# Side-chain swaps in a nanobody designed against acyl carrier protein

Target, acyl carrier protein: MTGTDGATTGALQDALAEVLNKDLPDLTPTTRLFGDLGLDSTSVIELLMALEDRLGLVIDPDELTPEAFETVGALTGYLDACRPGHEPAR

Starting nanobody (VHH): QVQLQESGGGLVQPGGSLRLSCAASGFTSDDYYDNWVRQAPGEGREWVSSISYDGGTTYYADSVKGRFTIARDNVKNTLYLLMDSLKSDDTAVYYCARLDLDLLRRGKAFLSWGQGTQVTVSS

In silico complex, binder last:
């Protein structure tokens, strides 16, 4: 039930449901990962590894900023930037 | 920043045991989680286990629960993974990783990774 950019959002919703071991509502860009969904900091690496697997990407810890973890929208934007064929690197 | 170095990998037969170590050096905070992550040949990375900085809370993936034990020695600033009852499916490069919550709150790079150590379980 996601739009054209829904592959990343869908993968994020599935990874969060897996890591949190619960059903989640449909996510919005303003949904807070820690405050609204109850993501525990102990699960951050588990979440990142699930996302790598579902999206076929490798997350670079030097590029991952805390701002990326504020909301679903922020994390989706970061993950989209990590995907092959996304905006050209300089 | 913290530097992490794994050791203790090797070749072992099914049912055997190994102890991995991860030495931490450089700056470290008092609020972090240390983790083991592994990568089997041709596969993505899989989270294995986590431990709080004070050793009071531990977490395990279902695939290793009951067989692996994560521990810390805070005097040596060293993380351990004690692996028992090893199976061929445990063959992987094992990485330690630190998630530093103080750096996260400060808006800084908060994940550090080691270089990995190879564990091979084969008869």
């Amino acid at each position: 039930m996601t739009g054209t950019d829904g592959a990343t959002t869908g993968a994020l919703q599935d990874a969060l449901a897996e890591v949190l071991n619960k059903d989640l509502p449909d996510l919005t860009p303003t949904t807070r990962l820690f405050g609204d969904l109850g993501l525990d900091s102990t699960s951050v690496i588990e979440l990142l590894m699930a996302l790598e697997d579902r999206l076929g990407l490798v997350i670079d810890p030097d590029e991952l900023t805390p701002e990326a973890f504020e909301t679903v929208g922020a994390l989706t934007g970061y993950l989209d930037a990590c995907r092959p064929g996304h905006e050209p690197a300089r | 920043q913290v530097q992490l170095q794994e050791s203790g990998g090797g070749l072992v037969q099914p049912g055997g045991s190994l102890r991995l170590s991860c030495a931490a050096s450089g700056f470290t905070s008092d609020d972090y989680y240390d983790n083991w992550v592994r990568q089997a040949p041709g596969e993505g990375r899989e989270w294995v286990s986590s431990i709080s900085y004070d050793g009071g809370t531990t977490y395990y993936a279902d695939s290793v629960k009951g067989r692996f034990t994560i521990a810390r020695d805070n005097v040596k600033n060293t993380l351990y993974l004690l692996m028992d009852s090893l199976k061929s499916d445990d063959t992987a490069v094992y990485y330690c990783a630190r998630l530093d919550l103080d750096l996260l709150r400060r808006g800084k790079a908060f994940l550090s990774w080691g270089q990995g150590t190879q564990v091979t379980v084969s008869s």

The site comprised a largely helical stretch of the target from S41 to E52, the loop around P61 to T65, and the helical P66 and F69 beyond it. The nanobody met it with all three CDRs and with framework residues R45, W47 and W113. Numbering is sequential along each chain and follows no antibody scheme.

All structures and binding outcomes here came from computation, and none was measured. Each design was made from, and compared with, the best one so far, called the reference.

## 1. Y59H and F110V

Swapping Y59H in CDR2 and F110V in CDR3 sent computed binding sharply down. Y59 had rested on target T42, and F110 on target L64, T65, P66 and F69. Valine probably could not cover that broad patch, but no reliable pose emerged and neither swap was isolated. The start remained the reference.

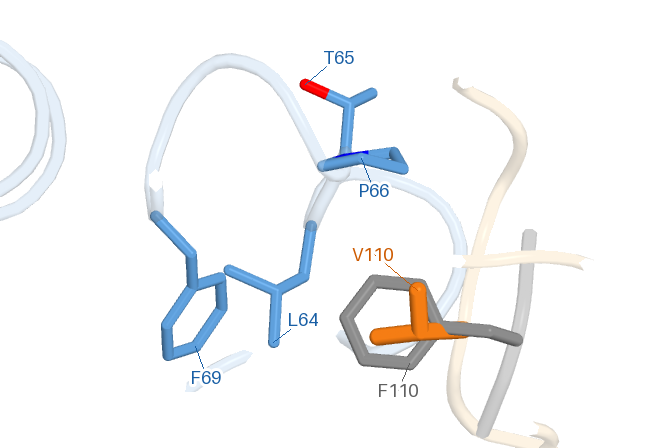
F110V beside target L64, T65, P66 and F69, with the old side chain gray, the new one orange and target residues blue. The close-ups each come from a single predicted structure, whose polar contacts are dashed; the text follows the consensus of the predictions, so the two can differ.

## 2. L111D

With L111D in CDR3, computed binding went far down, and the swap was dropped. Leucine had lain against target I45 and P61, whereas the aspartate variant could not be placed with confidence. Burying a charge against these nonpolar residues was the likely cost.

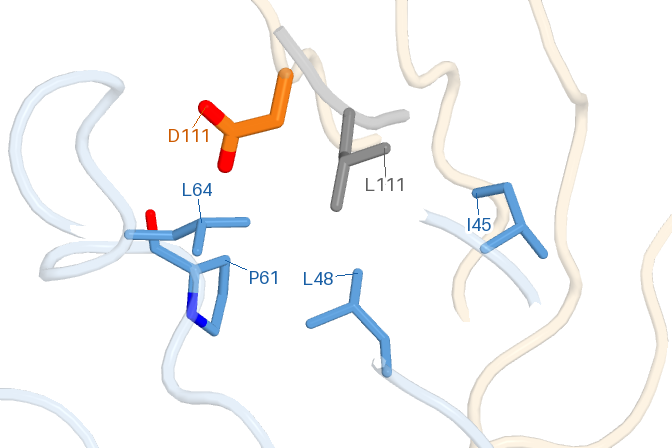
L111D with target I45, L48, P61 and L64.

## 3. G107Y, K108G and A109Q

The CDR3 swaps G107Y, K108G and A109Q left computed binding about level and were not kept. Y107 found no lasting partner, G108 grazed target P66 as lysine had, and Q109 added a hydrogen bond to target D62. Binder Y33 and S50 also gained contacts with target S41 and T42, respectively, without a net benefit.

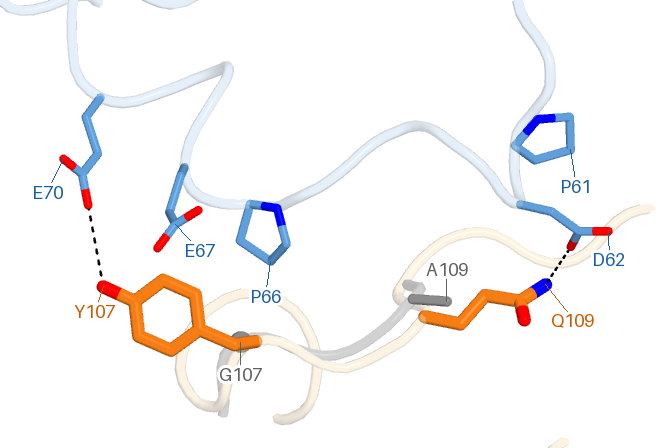
A109Q and G107Y with target P61, D62, P66, E67 and E70.

## 4. G107N

G107N alone made little difference to computed binding, so the reference stood. Glycine had brushed target P66, and asparagine only skimmed P66 and E67. This CDR3 position appeared to sit at the rim, with room for a side chain but little to grip.

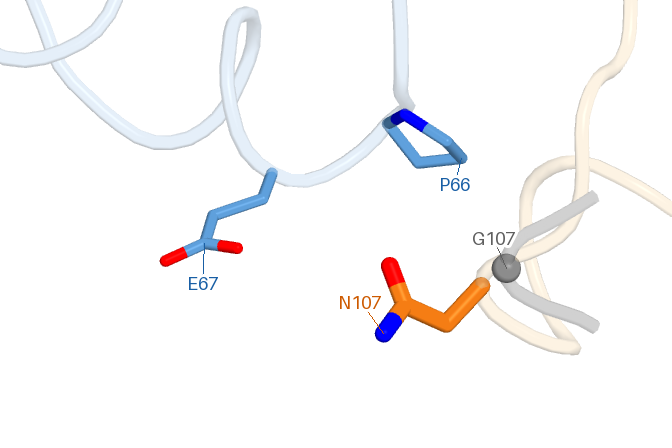
G107N with target P66 and E67.

## 5. Y59H and A97M

Pairing Y59H with A97M, at the base of CDR3, brought computed binding down, and both were discarded. Y59 had contacted target T42, and A97 had just reached target I45. Histidine may have offered less packing surface, or methionine may have crowded the interface, but the pose was too uncertain to tell.

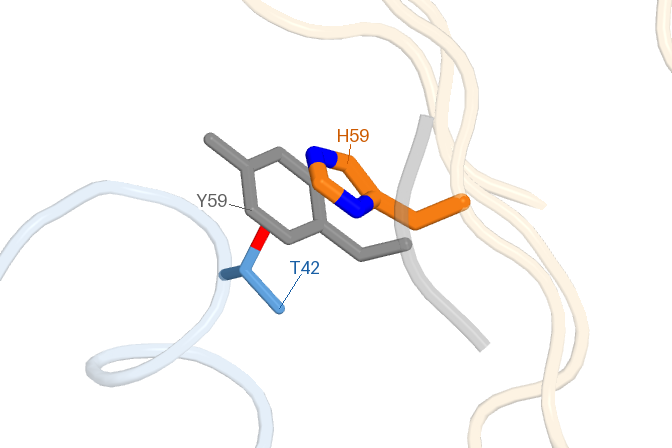
Y59H with target T42.

## 6. L99Q and G107V

After the CDR3 swaps L99Q and G107V, computed binding fell steeply, and neither was retained. L99 had sat against target V44 and I45, while G107 lay at the edge of target P66. No dependable pose resulted. Either lost nonpolar packing or a loop stiffened by branched valine could have been responsible.

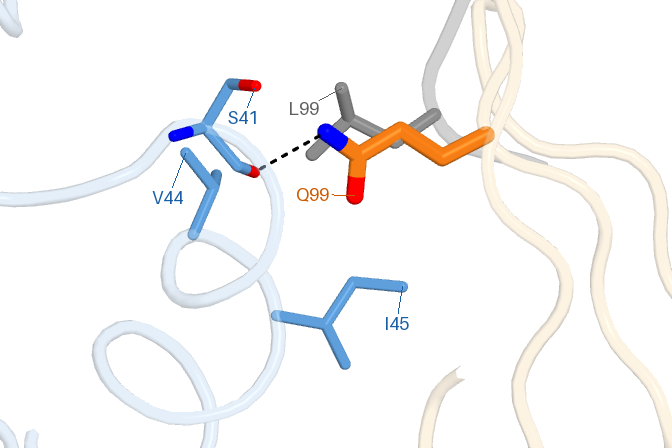
L99Q with target S41, V44 and I45.

## 7. Y33I

Y33I in CDR1 raised computed binding, and this design became the reference. Isoleucine pressed on target T42 as tyrosine had, while binder W47 gained contact with target M49. The more compact side chain may have let the framework settle closer to the helix.

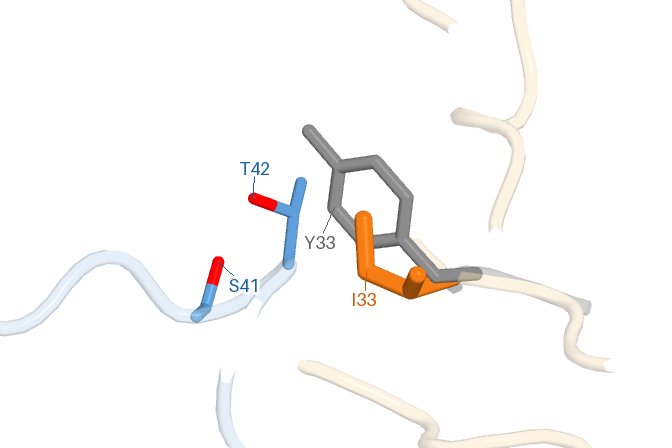
Y33I with target S41 and T42.

## 8. A109F

A109F in CDR3 drove computed binding far down and was not kept. Alanine had made no persistent contact, whereas phenylalanine lay across target D62, E63 and T65. The added contacts did not explain the loss.

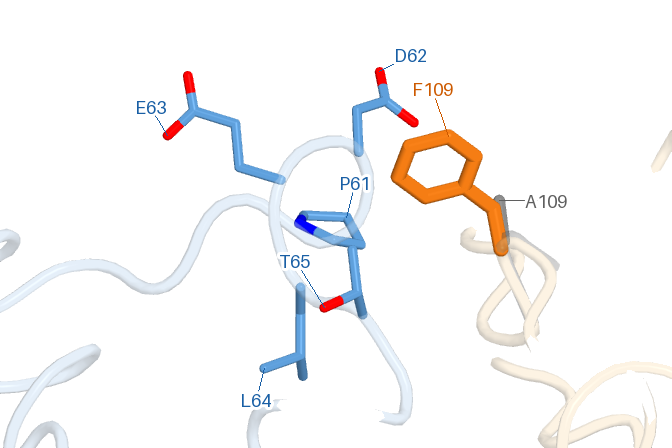
A109F with target P61, D62, E63, L64 and T65.

## 9. L99D

With L99D in CDR3, computed binding held about steady, and the reference stayed. Leucine had touched target V44; aspartate contacted V44 and I45 and hydrogen-bonded to target S43 and the V44 backbone. Other binder residues gained contacts with target D40 and S43 but lost some with S41, T42 and I45. Nearby hydrogen-bond donors plausibly accommodated the charge, so this position did not strictly need a nonpolar residue.

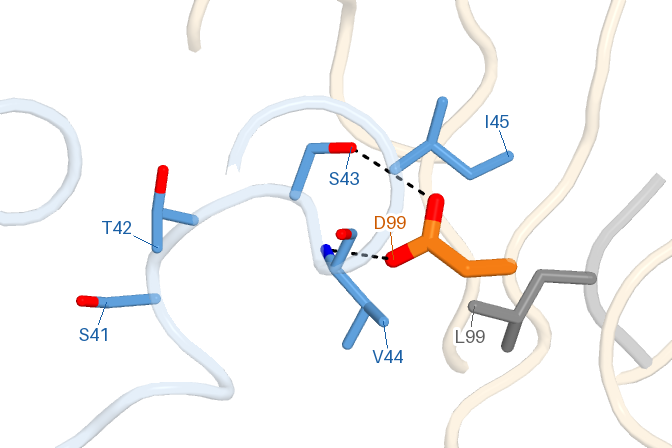
L99D with target S41, T42, S43, V44 and I45.

## 10. L104Y and K108V

When L104Y and K108V were made in CDR3, computed binding went up, giving a new reference. Tyrosine kept leucine's contact with target P66 and extended to target F34, while V108, like lysine, merely grazed P66. The added aromatic packing was a plausible cause, although the swaps were not tested separately.

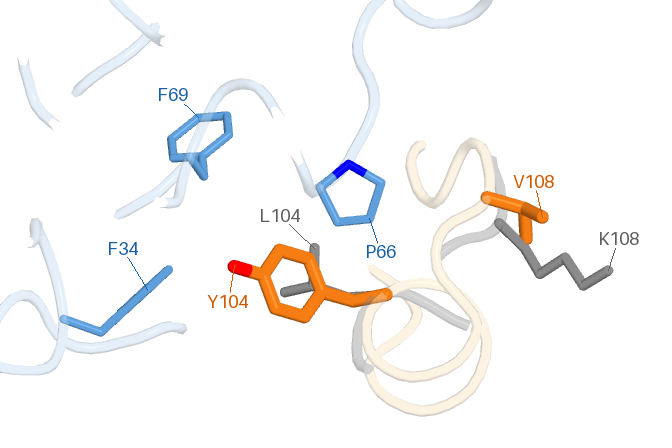
L104Y and K108V with target F34, P66 and F69.

## 11. Y32I and A109F

Combining Y32I in CDR1 with A109F lowered computed binding greatly, and the pair was set aside. Neither residue at binder position 32 engaged the target consistently. A109 had lightly touched target P61, D62 and L64, whereas F109 leaned only on D62, perhaps a poor partner alone for a nonpolar ring. Binder L99 also gained contact with target S41.

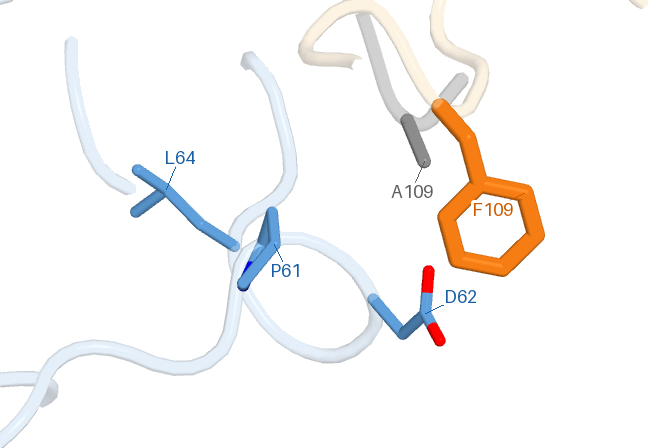
A109F with target P61, D62 and L64.

## 12. A109F

A109F alone, on the reference carrying Y104 and V108, also took computed binding far down and was rejected. In place of alanine's light contacts, the ring met target V44, L64, T65, P66 and F69, and binder F110 lost L64. The adjacent phenylalanines may have competed for one patch.

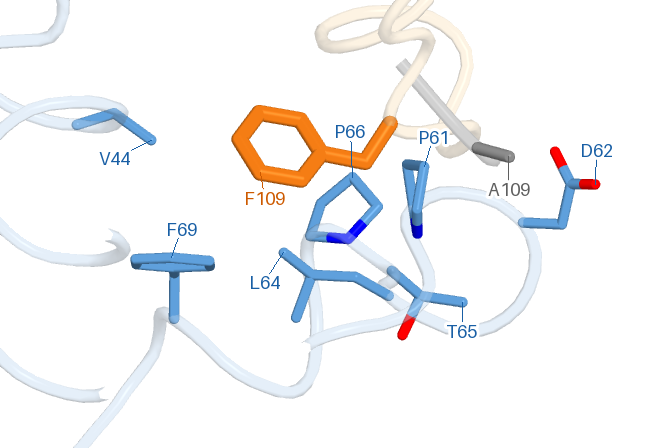
A109F with target V44, P61, D62, L64, T65, P66 and F69.

## 13. S50R

S50R in CDR2 reduced computed binding, so serine stayed. Arginine preserved the hydrogen bond to the target T42 backbone, packed against T42 and S43, hydrogen-bonded to S43 and formed a salt bridge with target E46. However, binder W47, Y59 and L111 lost target I45, T42 and P61, respectively. The long side chain apparently cost more in packing than its polar bonds returned.

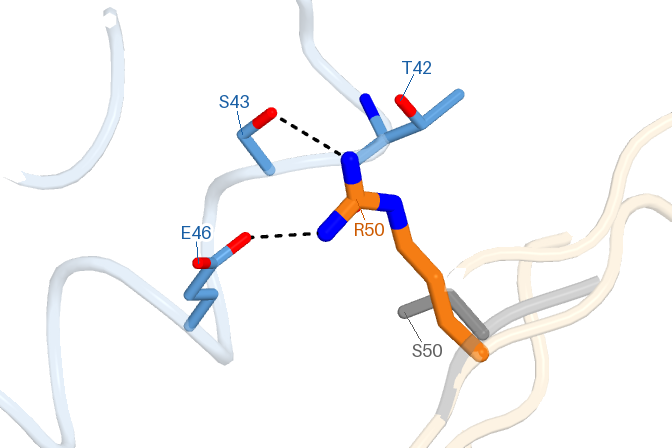
S50R with target T42, S43 and E46.

## 14. I33S and G107I

With I33S in CDR1 and G107I in CDR3, computed binding went down, and the reference was unchanged. Serine kept the contacts with target S41 and T42 and hydrogen-bonded to the S41 backbone, while I107 bore on target P66 more fully than glycine. The pose shifted: binder L101 reached target F34, but Y104 lost target F34 and P66, and F110 lost target L64. Unseating those rings probably outweighed the gains.

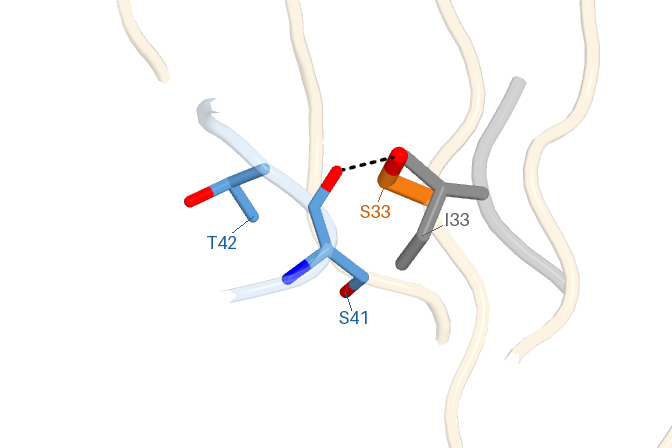
I33S with target S41 and T42.

## 15. V108G, A109E and L111D

The CDR3 swaps V108G, A109E and L111D cut computed binding sharply and were discarded. The nanobody took a different pose in which none of the three held contact with the target. Losing L111 from target I45 and P61 echoed design 2, and E109 may also have been repelled by target D62 and E63.

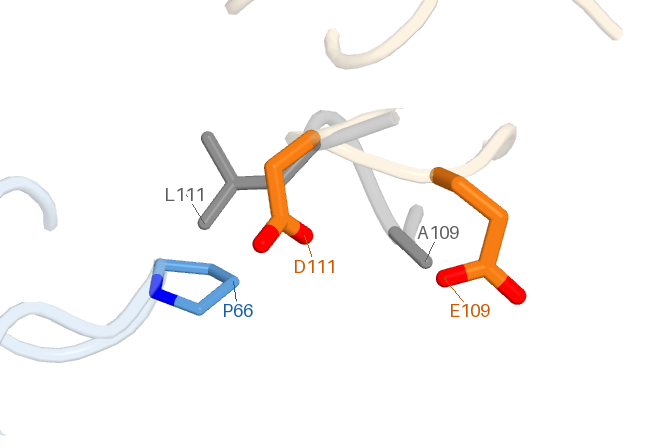
L111D and A109E with target P66, the old binder overlaid on the new pose.

## 16. Y32I, V108K and A109F

Together, Y32I, V108K and A109F moved computed binding up, and this design became the reference. I32 had no stable contact, and K108 skimmed target P66 as valine had. F109 replaced alanine's light touch with packing along target D62, E63, L64 and T65. Binder Y104 gained a hydrogen bond to the target F69 backbone, while L111 lost target I45.

Only K108 distinguished this design from design 11, so lysine may have helped the loop position F109. It was not sufficient, since design 8 also carried K108 and F109, though without I32 and Y104.

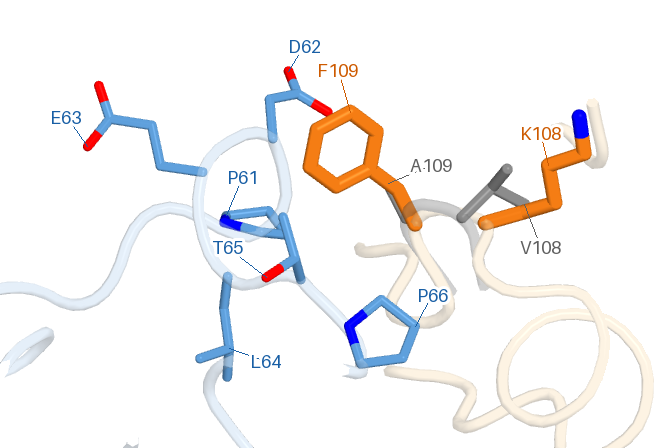
A109F and V108K with target P61, D62, E63, L64, T65 and P66.

## 17. I33Y, Y104L and F109A

The reversions I33Y, Y104L and F109A sent computed binding far down and were not adopted. Y33 still met target S41 and T42, but L104 kept only target P66, giving up F34 and F69, and A109 scarcely reached target P61 and D62. Contacts gained by binder S50 and L111 did not compensate. The result supported the three replaced residues as a set.

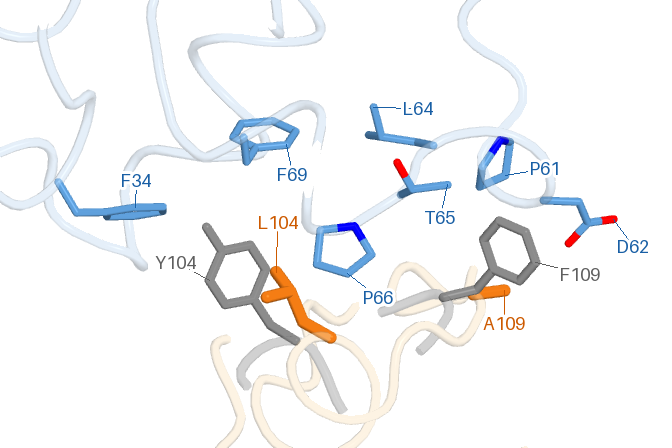
F109A and Y104L with target F34, P61, D62, L64, T65, P66 and F69.

## 18. I33V, F109M and F110Y

With I33V, F109M and F110Y, computed binding dropped steeply, and the reference held. V33 retained target S41 and T42, but M109 kept only target D62. Y110 hydrogen-bonded to the target L64 backbone while losing packing against L64 and F69, and binder Y104 also lost packing against F69. Thinner coverage of this patch was the likely cause, though no single swap could be blamed.

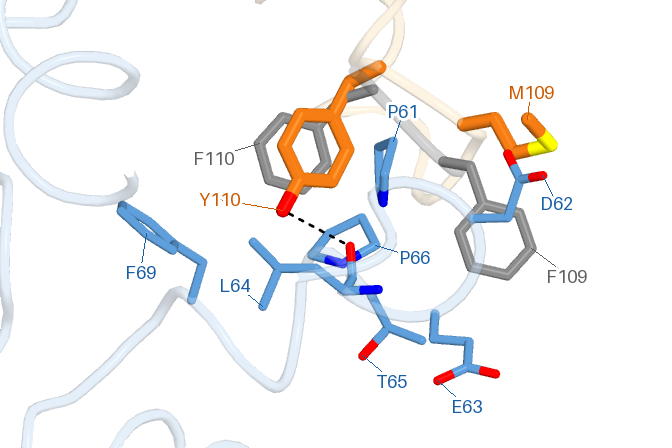
F109M and F110Y with target P61 through P66 and F69.

## The final design and what the target favors

Design 16 was the best overall: QVQLQESGGGLVQPGGSLRLSCAASGFTSDDIIDNWVRQAPGEGREWVSSISYDGGTTYYADSVKGRFTIARDNVKNTLYLLMDSLKSDDTAVYYCARLDLDLYRRGKFFLSWGQGTQVTVSS

It differed from the start by Y32I, Y33I, L104Y and A109F. Its computed binding was far higher, and its interface was predicted with confidence.

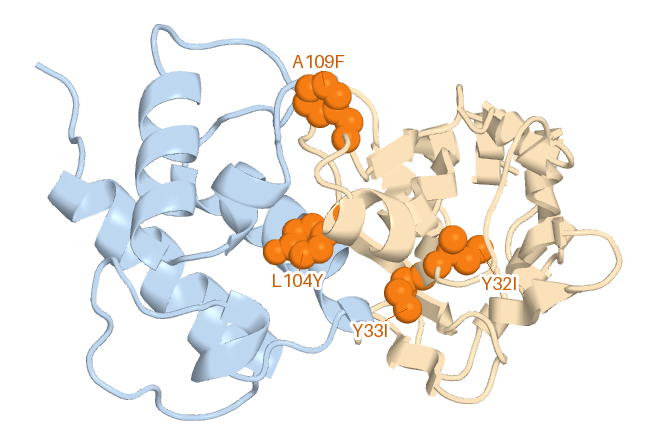
The final complex, with the target pale blue, the binder pale orange and side chains that differ from the start as orange spheres.

The predictions favored aromatic CDR3 side chains over the target's loop and the adjoining nonpolar patch: Y104 on target F34, P66 and F69, and F110 on target L64, T65, P66 and F69. F109 covered target D62 to T65, but was favored only in the design that also carried I32, Y104 and K108.

Along the helix, they favored compact, nonpolar I33 against target S41 and T42, and small S50 bonded to the T42 backbone. Nonpolar L111 covered target P61. Binder W47 and W113 flanked target M49, and R45 formed a salt bridge with target E52, although these framework residues were never varied. Binder position 99 tolerated aspartate, and 107 tolerated asparagine.

The predictions disfavored a negative charge at binder position 111, arginine at 50, and every combination that replaced F110 or Y59. Extra hydrogen bonds or salt bridges did not raise computed binding when they came with the loss of several packing contacts.